User: A phenylalanine sits in a loop between a helix and a strand of this target, a Fur family transcriptional regulator from Clostridia. How does a 66-residue minibinder engage it?

Target: MVRGNYNTKQREIIIDFIHKNKKDHITADSIVDHLKNTGNPVGKATVYRFLDLLAKEGKVRKYGGVEGLSACYQYIDNDNCHMHYHLICNDCGKLFHIECTYLDKVGDHILNHHCFKMDNLKTVLYGTCEKCGAI

Starting binder: PPRPRIVMEVGIENEQGRPVEEVRRAVEDGFRYVFPEYRVTVTPIPDPDPGSDRAMFRVVLDPLNQ

Co-folded model of the target and the binder:
Amino acid sequence: MVRGNYNTKQREIIIDFIHKNKKDHITADSIVDHLKNTGNPVGKATVYRFLDLLAKEGKVRKYGGVEGLSACYQYIDNDNCHMHYHLICNDCGKLFHIECTYLDKVGDHILNHHCFKMDNLKTVLYGTCEKCGAI
Amino acid sequence: PPRPRIVMEVGIENEQGRPVEEVRRAVEDGFRYVFPEYRVTVTPIPDPDPGSDRAMFRVVLDPLNQ
């Protein structure tokens, strides 16, 4: 029944929207609205199914979706994903994005010797930022 | 100056559902390999997203010679 690519145009529009918004977290609702505004309306369930497929393929990362909170998604840029870690200041709570070759080496070791992949976006360092430490 | 104590939370993809202790030892081994001058302590912690295929750990690096 579903021979051919009747969803190909809609999928291309979704992928393009995700890519153009790769710095942000997006929701299924925002995609539904985008498709409606371009004259290509698609049901929300269809959008969720495609987003979950992309997440399974490692092309987006899924966040939330618990306790009545809508899931959101962010484009995975494989060229940049391993370059970012989070640092949270214990004193002021500010979030910093850092690059760290030592953590890259930890992740490489774990992958190459134990076959587990470290999730850089969920790897968080805690410390005291320069502003708070100067007090 | 003395090297600081470092505290992290680390996420490991575990889609195949390997035992948490096996994943913990892998994390420990990686940090010990890269940070040989630190005492490495790795402790499992709850994942705020219980539906994920991920194991979460607290990693504490204490300098050995200070």
């Amino acid at each position: 029944m579903v021979r051919g690519n009747y969803n190909t145009k809609q999928r291309e529009i979704i992928i393009d929207f995700i890519h153009k918004n790769k710095k942000d977290h997006i929701t299924a609702d925002s995609i539904v609205d985008h498709l409606k505004n371009t004259g290509n309306p698609v049901g929300k369930a269809t959008v969720y199914r495609f987003l979950d497929l992309l997440a399974k393929e490692g092309k987006v990362r899924k966040y939330g979706g618990v306790e009545g909170l809508s899931a959101c998604y962010q484009y995975i840029d494989n060229d940049n994903c391993h370059m970012h870690y989070h640092l949270i200041c214990n004193d002021c709570g500010k979030l910093f994005h850092i690059e760290c070759t030592y953590l890259d080496k930890v992740g490489d070791h774990i992958l190459n010797h134990h076959c587990f992949k470290m999730d850089n976006l969920k790897t968080v360092l805690y410390g005291t930022c320069e502003k708070c430490g100067a007090i | 100056p003395p090297r600081p104590r470092i505290v992290m939370e680390v996420g490991i993809e575990n889609e195949q559902g390997r035992p948490v202790e096996e994943v913990r030892r892998a994390v420990e081994d990686g940090f010990r390999y890269v940070f040989p001058e630190y005492r490495v302590t790795v402790t499992p912690i709850p994942d705020p997203d219980p539906g994920s295929d991920r194991a979460m750990f607290r990693v504490v690096l204490d300098p050995l010679n200070q």

Expert: The binder's Ile12, Arg18, Glu22, Val23 and Ala26 surround that residue, Phe116. Its first strand pairs with the target's backbone, while its helix lies against the target's helix. Every structure and binding effect here is computed, not measured.

User: Taking the starting binder as the template, how does Glu9Asp + Glu13Met rate?

Expert: Beneficial, the predictions say. Both first-strand positions keep their backbone pairing, and Asp9 still hydrogen-bonds to the target's Tyr126. Met13 packs against the target's Lys117 and Asp119, removing a negative charge near the latter. That may help, but neither edit is isolated. Both enter the template.

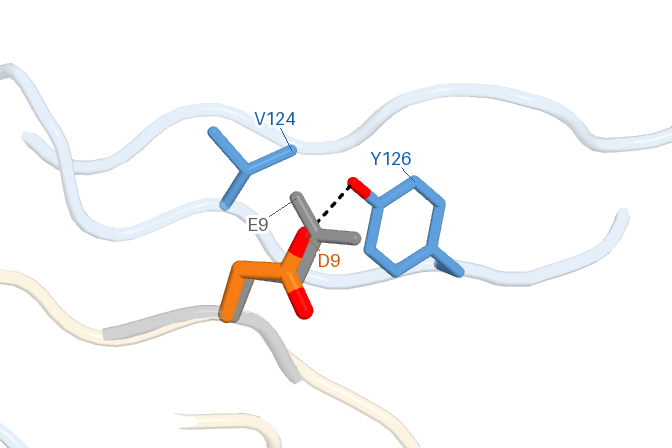
Glu9Asp is shown by the target's Val124 and Tyr126, with the old side chain gray, the new one orange and target residues blue. In every panel, a dashed line is a polar contact in that particular model; the discussion ignores those that don't recur across predictions.

User: Is Gly30Trp a downgrade from the template?

Expert: Yes, a large predicted downgrade. Gly30, in the binder's helix, just grazes the target's Val106, His109 and Ile110. With tryptophan, no reliable complex emerges, probably because the closely spaced helices leave no room for its rings.

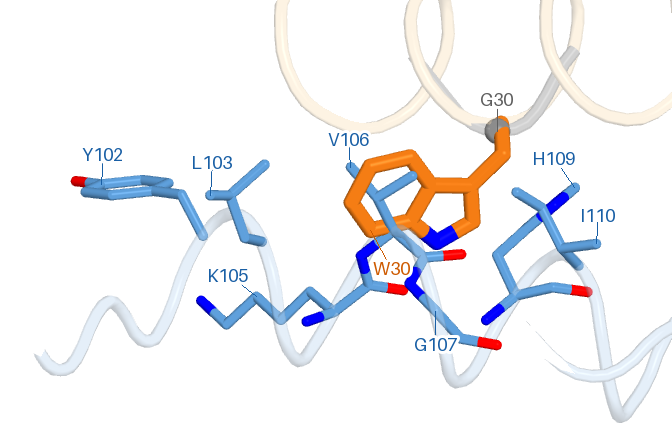
Gly30Trp is laid onto the earlier pose, by the target's Val106, His109 and Ile110.

User: Does Ile12Pro enhance affinity, reduce it or leave it alone?

Expert: It sharply reduces predicted affinity. Ile12 rests against the target's Phe116 and Met118, whereas the proline candidate has no dependable placement. Proline lacks a backbone NH and likely distorts the pairing strand.

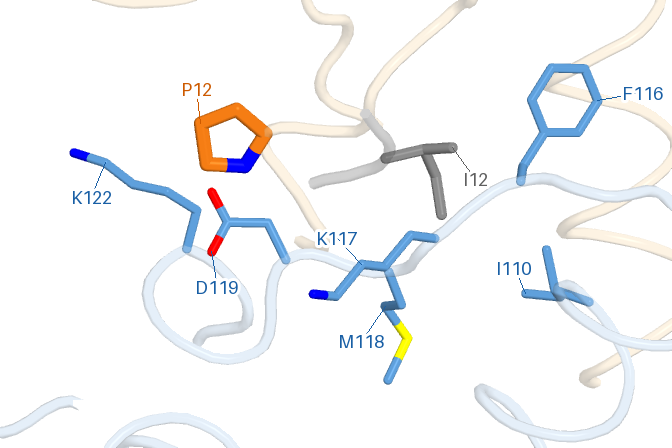
Ile12Pro is laid onto the earlier pose, by the target's Phe116 and Met118.

User: How would you rate Met56Gln?

Expert: Most likely neutral in the model. This third-strand position loses most of its contact with the target's Lys122, while the binder's Gly11 gains a backbone hydrogen bond to that lysine, perhaps compensating. The template keeps Met56.

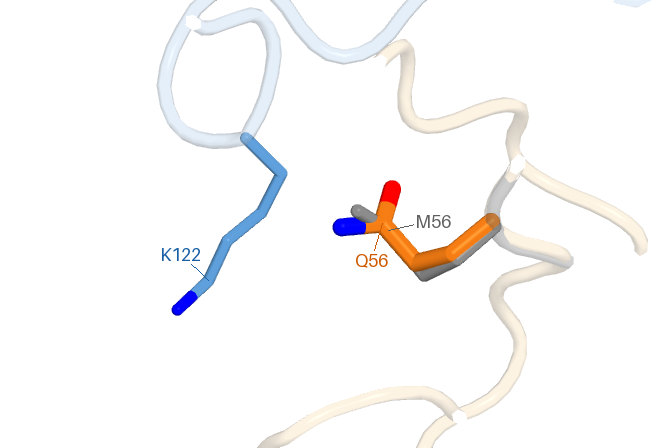
Met56Gln is shown beside the target's Lys122.

User: Should Met8Leu + Met56Tyr count as a downgrade?

Expert: No, it is predicted to be a lateral move. Leu8, in the first strand, covers the target's Leu103 and Leu125 as methionine does. Tyr56 lies against Lys122 and adds a hydrogen bond to its backbone, without evident benefit. Neither edit is kept.

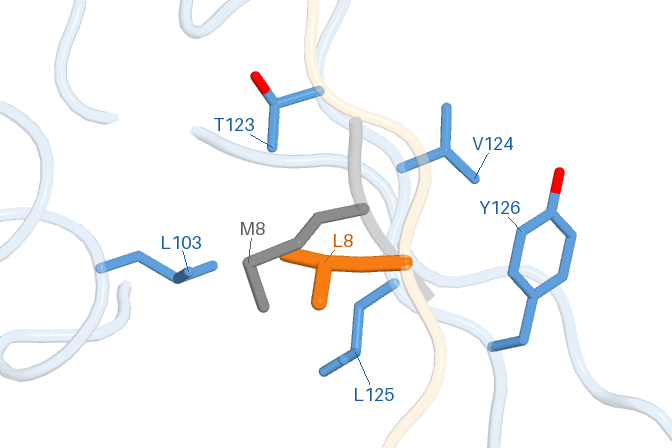
Met8Leu is shown by the target's Leu103 and Leu125.

User: How would you classify Phe35Lys?

Expert: Strongly affinity-reducing, as computed. Phe35, just past the binder's helix, covers the target's Tyr102 and Val106. Lysine retains only Tyr102, and its charged, flexible chain probably makes a poor cover for this hydrophobic patch.

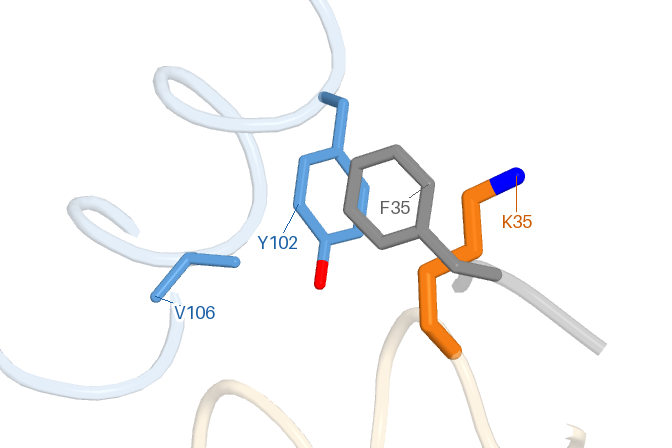
Phe35Lys is shown by the target's Tyr102 and Val106.

User: What rating does Met13Thr + Ala26Tyr get?

Expert: Very harmful, by prediction. Thr13 preserves the backbone pairing but loses the packing against the target's Lys117 and Asp119. Tyr26, in the helix, meets the target's His114 and Phe116 as alanine does, though it may crowd them. Either edit could be responsible.

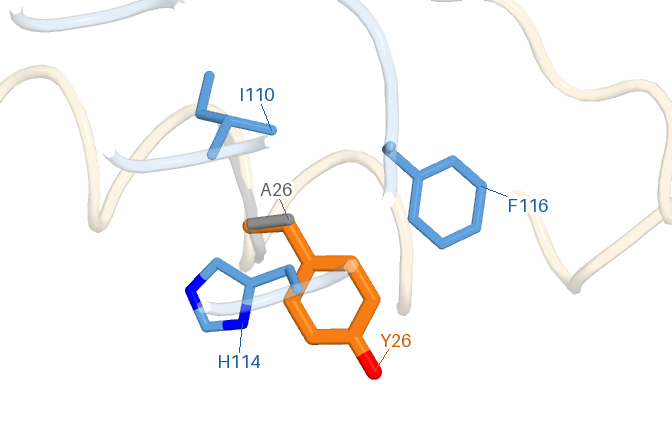
Ala26Tyr is shown by the target's Ile110, His114 and Phe116.

User: Would Val34Ile be a step down?

Expert: No, the model puts it about level. Both side chains touch the target's Tyr102, Lys105 and Val106 from the binder's helix, so the extra carbon seems merely tolerated. Val34 stays.

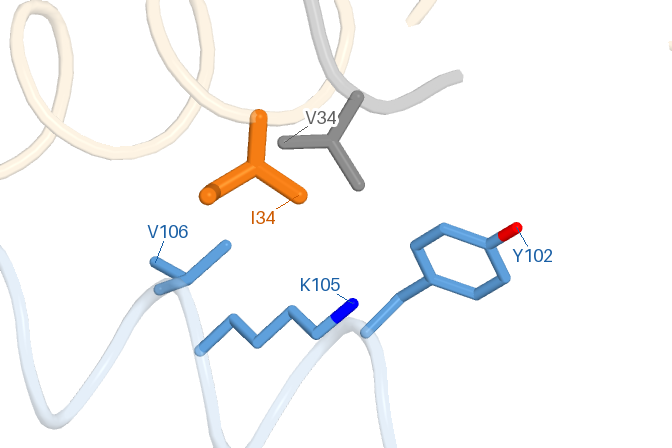
Val34Ile is shown by the target's Tyr102, Lys105 and Val106.

User: Which class does Arg54Thr fall into?

Expert: Affinity-enhancing, according to the prediction. Arg54, in the third strand, forms a salt bridge with the target's Asp119 but puts positive charge near its Lys122. Threonine hydrogen-bonds to Asp119 and still packs against Lys122. That lysine gains a salt bridge from the binder's Asp47 and a hydrogen bond from Ser52, while Gly11's backbone bonds to the target's Thr123. Relieving the repulsion plausibly outweighs the lost bridge. Thr54 joins the template.

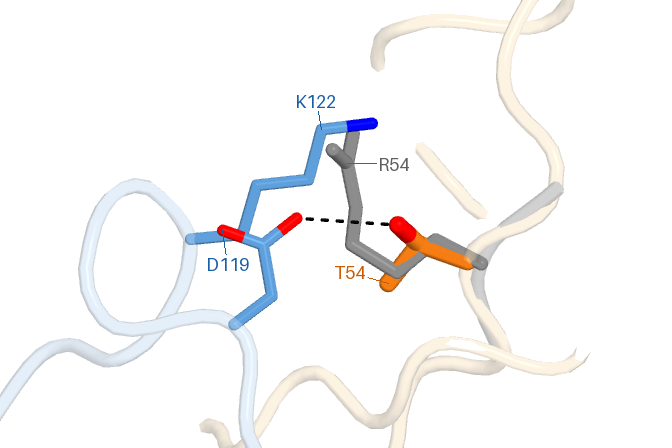
Arg54Thr is shown by the target's Asp119 and Lys122, with the old binder laid onto the new pose.

User: How does Asp49Glu rate?

Expert: Neutral, in all likelihood, as modelled. This binder loop residue trades a salt bridge with the target's Lys122 for simple packing, suggesting that the bridge is dispensable. Asp49 remains.

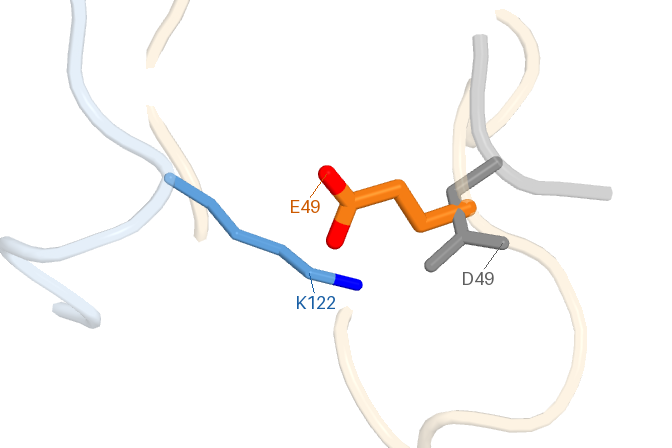
Asp49Glu is shown beside the target's Lys122.

User: Is Asp47Glu a downgrade?

Expert: No, essentially a predicted tie. Either acid bridges to the target's Lys122, so the loop apparently accommodates both lengths. The template is unchanged.

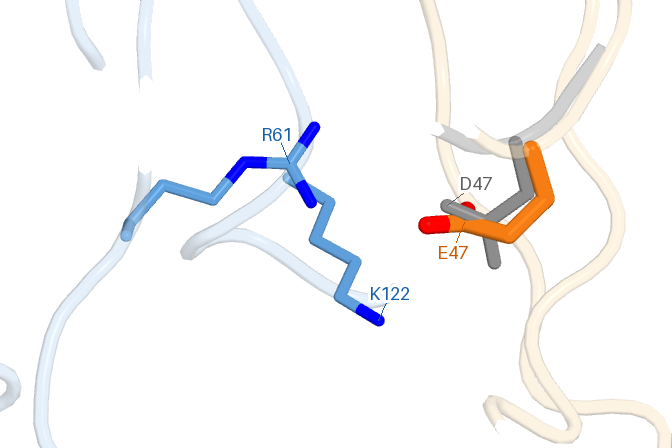
Asp47Glu is shown with the target's Arg61 and Lys122, with the old binder laid onto the new pose.

User: How should Gly11His be classified?

Expert: It lowers predicted affinity. His11 keeps the strand's pairing with the target's Asp119 but loses the bond to Thr123, instead touching Lys122 and bonding to its backbone. The binder's Asp47 and Ser52 lose that lysine, and Met13 loses Asp119. The added ring seems to disrupt its neighbors' contacts.

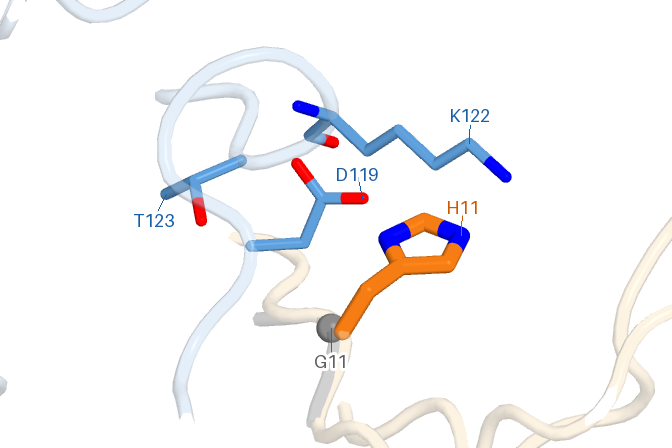
Gly11His is shown by the target's Asp119, Lys122 and Thr123.

User: What is your rating for Arg18Gln + Val34Tyr?

Expert: Harmful, the model suggests. Gln18, in a loop, still touches the target's Phe116. Tyr34 keeps Lys105 and Val106 but exchanges Tyr102 for His109, and the binder's Val7 gains contact with Tyr126. Leaving Tyr102 may be costly, though the edits cannot be separated.

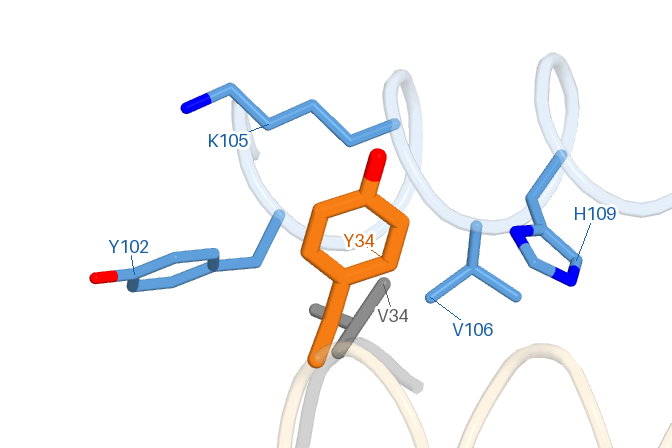
Val34Tyr is shown by the target's Tyr102, Lys105, Val106 and His109.

User: Does Met13Arg amount to a downgrade?

Expert: No, a sideways move in the predictions. Arginine retains methionine's backbone pairing and packing against the target's Lys117 and Asp119. A long side chain seems sufficient, with no clear reward for positive charge. Met13 stays.

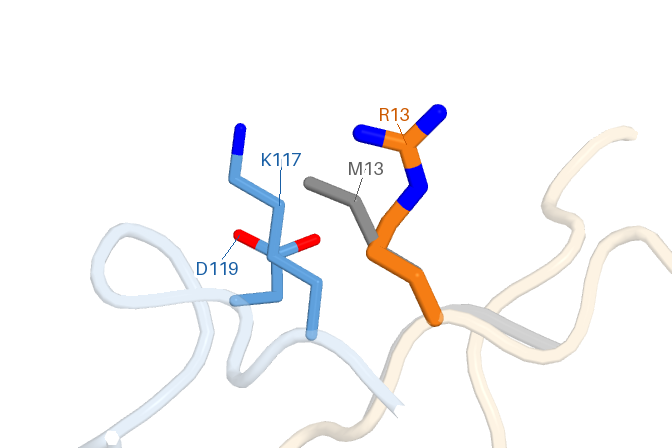
Met13Arg is shown by the target's Lys117 and Asp119.

User: Where does Val7Thr + Ala26Met fall?

Expert: It is expected to reduce affinity. Thr7 keeps the strand's backbone bond to the target's Tyr126, and Met26 still meets His114 and Phe116, but the binder's Glu22 and Val23 lose Phe116. Methionine may push the helix away, though a cost from Thr7 is also possible.

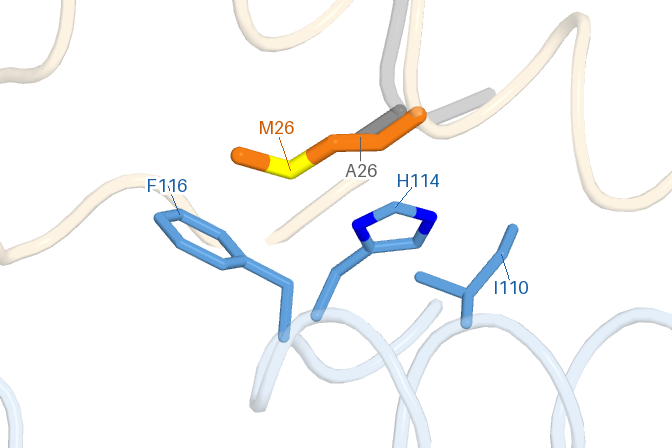
Ala26Met is shown by the target's Ile110, His114 and Phe116.

User: How do you rate Val10Tyr?

Expert: Beneficial, as predicted binding goes. From the first strand, valine reaches only the target's Met118, whereas tyrosine also reaches Ile110 and Thr123. The binder's Ile12 and Val27 gain contact with Ile110 too, so the ring probably fills spare space and tightens the core. Tyr10 enters the template.

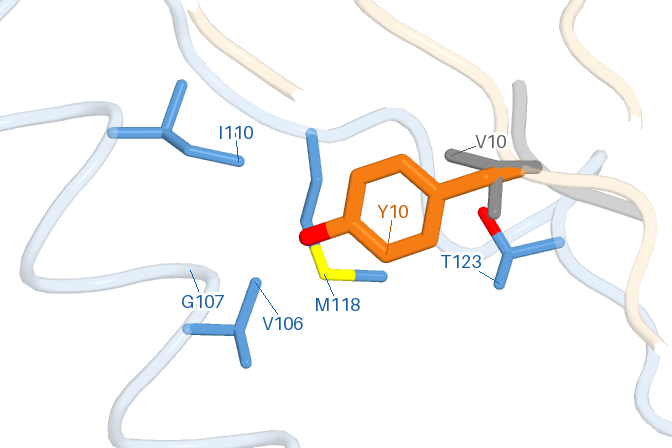
Val10Tyr is shown by the target's Ile110, Met118 and Thr123.

User: Which candidate is best overall?

Expert: The one carrying Glu9Asp + Val10Tyr + Glu13Met + Arg54Thr. It is predicted to bind far better than the starting binder, with a confidently modelled interface.

Final binder: PPRPRIVMDYGIMNEQGRPVEEVRRAVEDGFRYVFPEYRVTVTPIPDPDPGSDTAMFRVVLDPLNQ

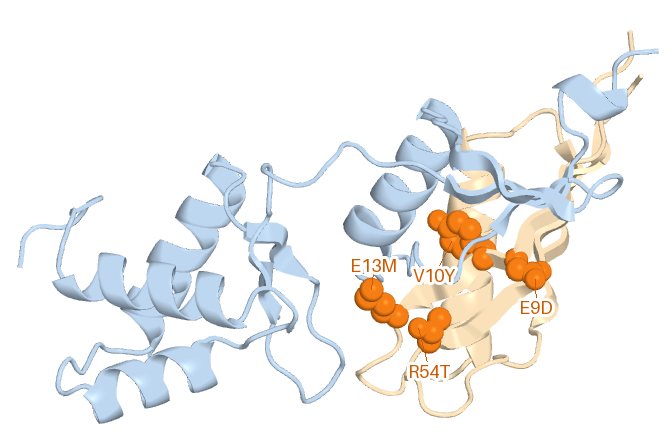
The whole final complex shows the target in pale blue, the binder in pale orange and the changed side chains as orange spheres.

User: What does this target want from a binder?

Expert: The predictions favor an unbroken strand at binder positions 7 to 13, paired with the target's Lys117, Asp119, Val124 and Tyr126. Along it, they favor tyrosine at 10 and isoleucine at 12 against the hydrophobic core around Ile110 and Met118, glycine at 11, and a long side chain at 13.

Against the target's helix, they favor glycine at binder position 30, valine or isoleucine at 34, and phenylalanine at 35. Alanine looks safest at 26, beside Phe116, although larger residues appear only in paired edits. Near the target's Lys122, they favor a small, uncharged polar residue at 54, while either acid serves at 47 or 49, and 56 is tolerant.

They disfavor proline at 12, bulk at 11 or 30, lysine at 35 and arginine at 54.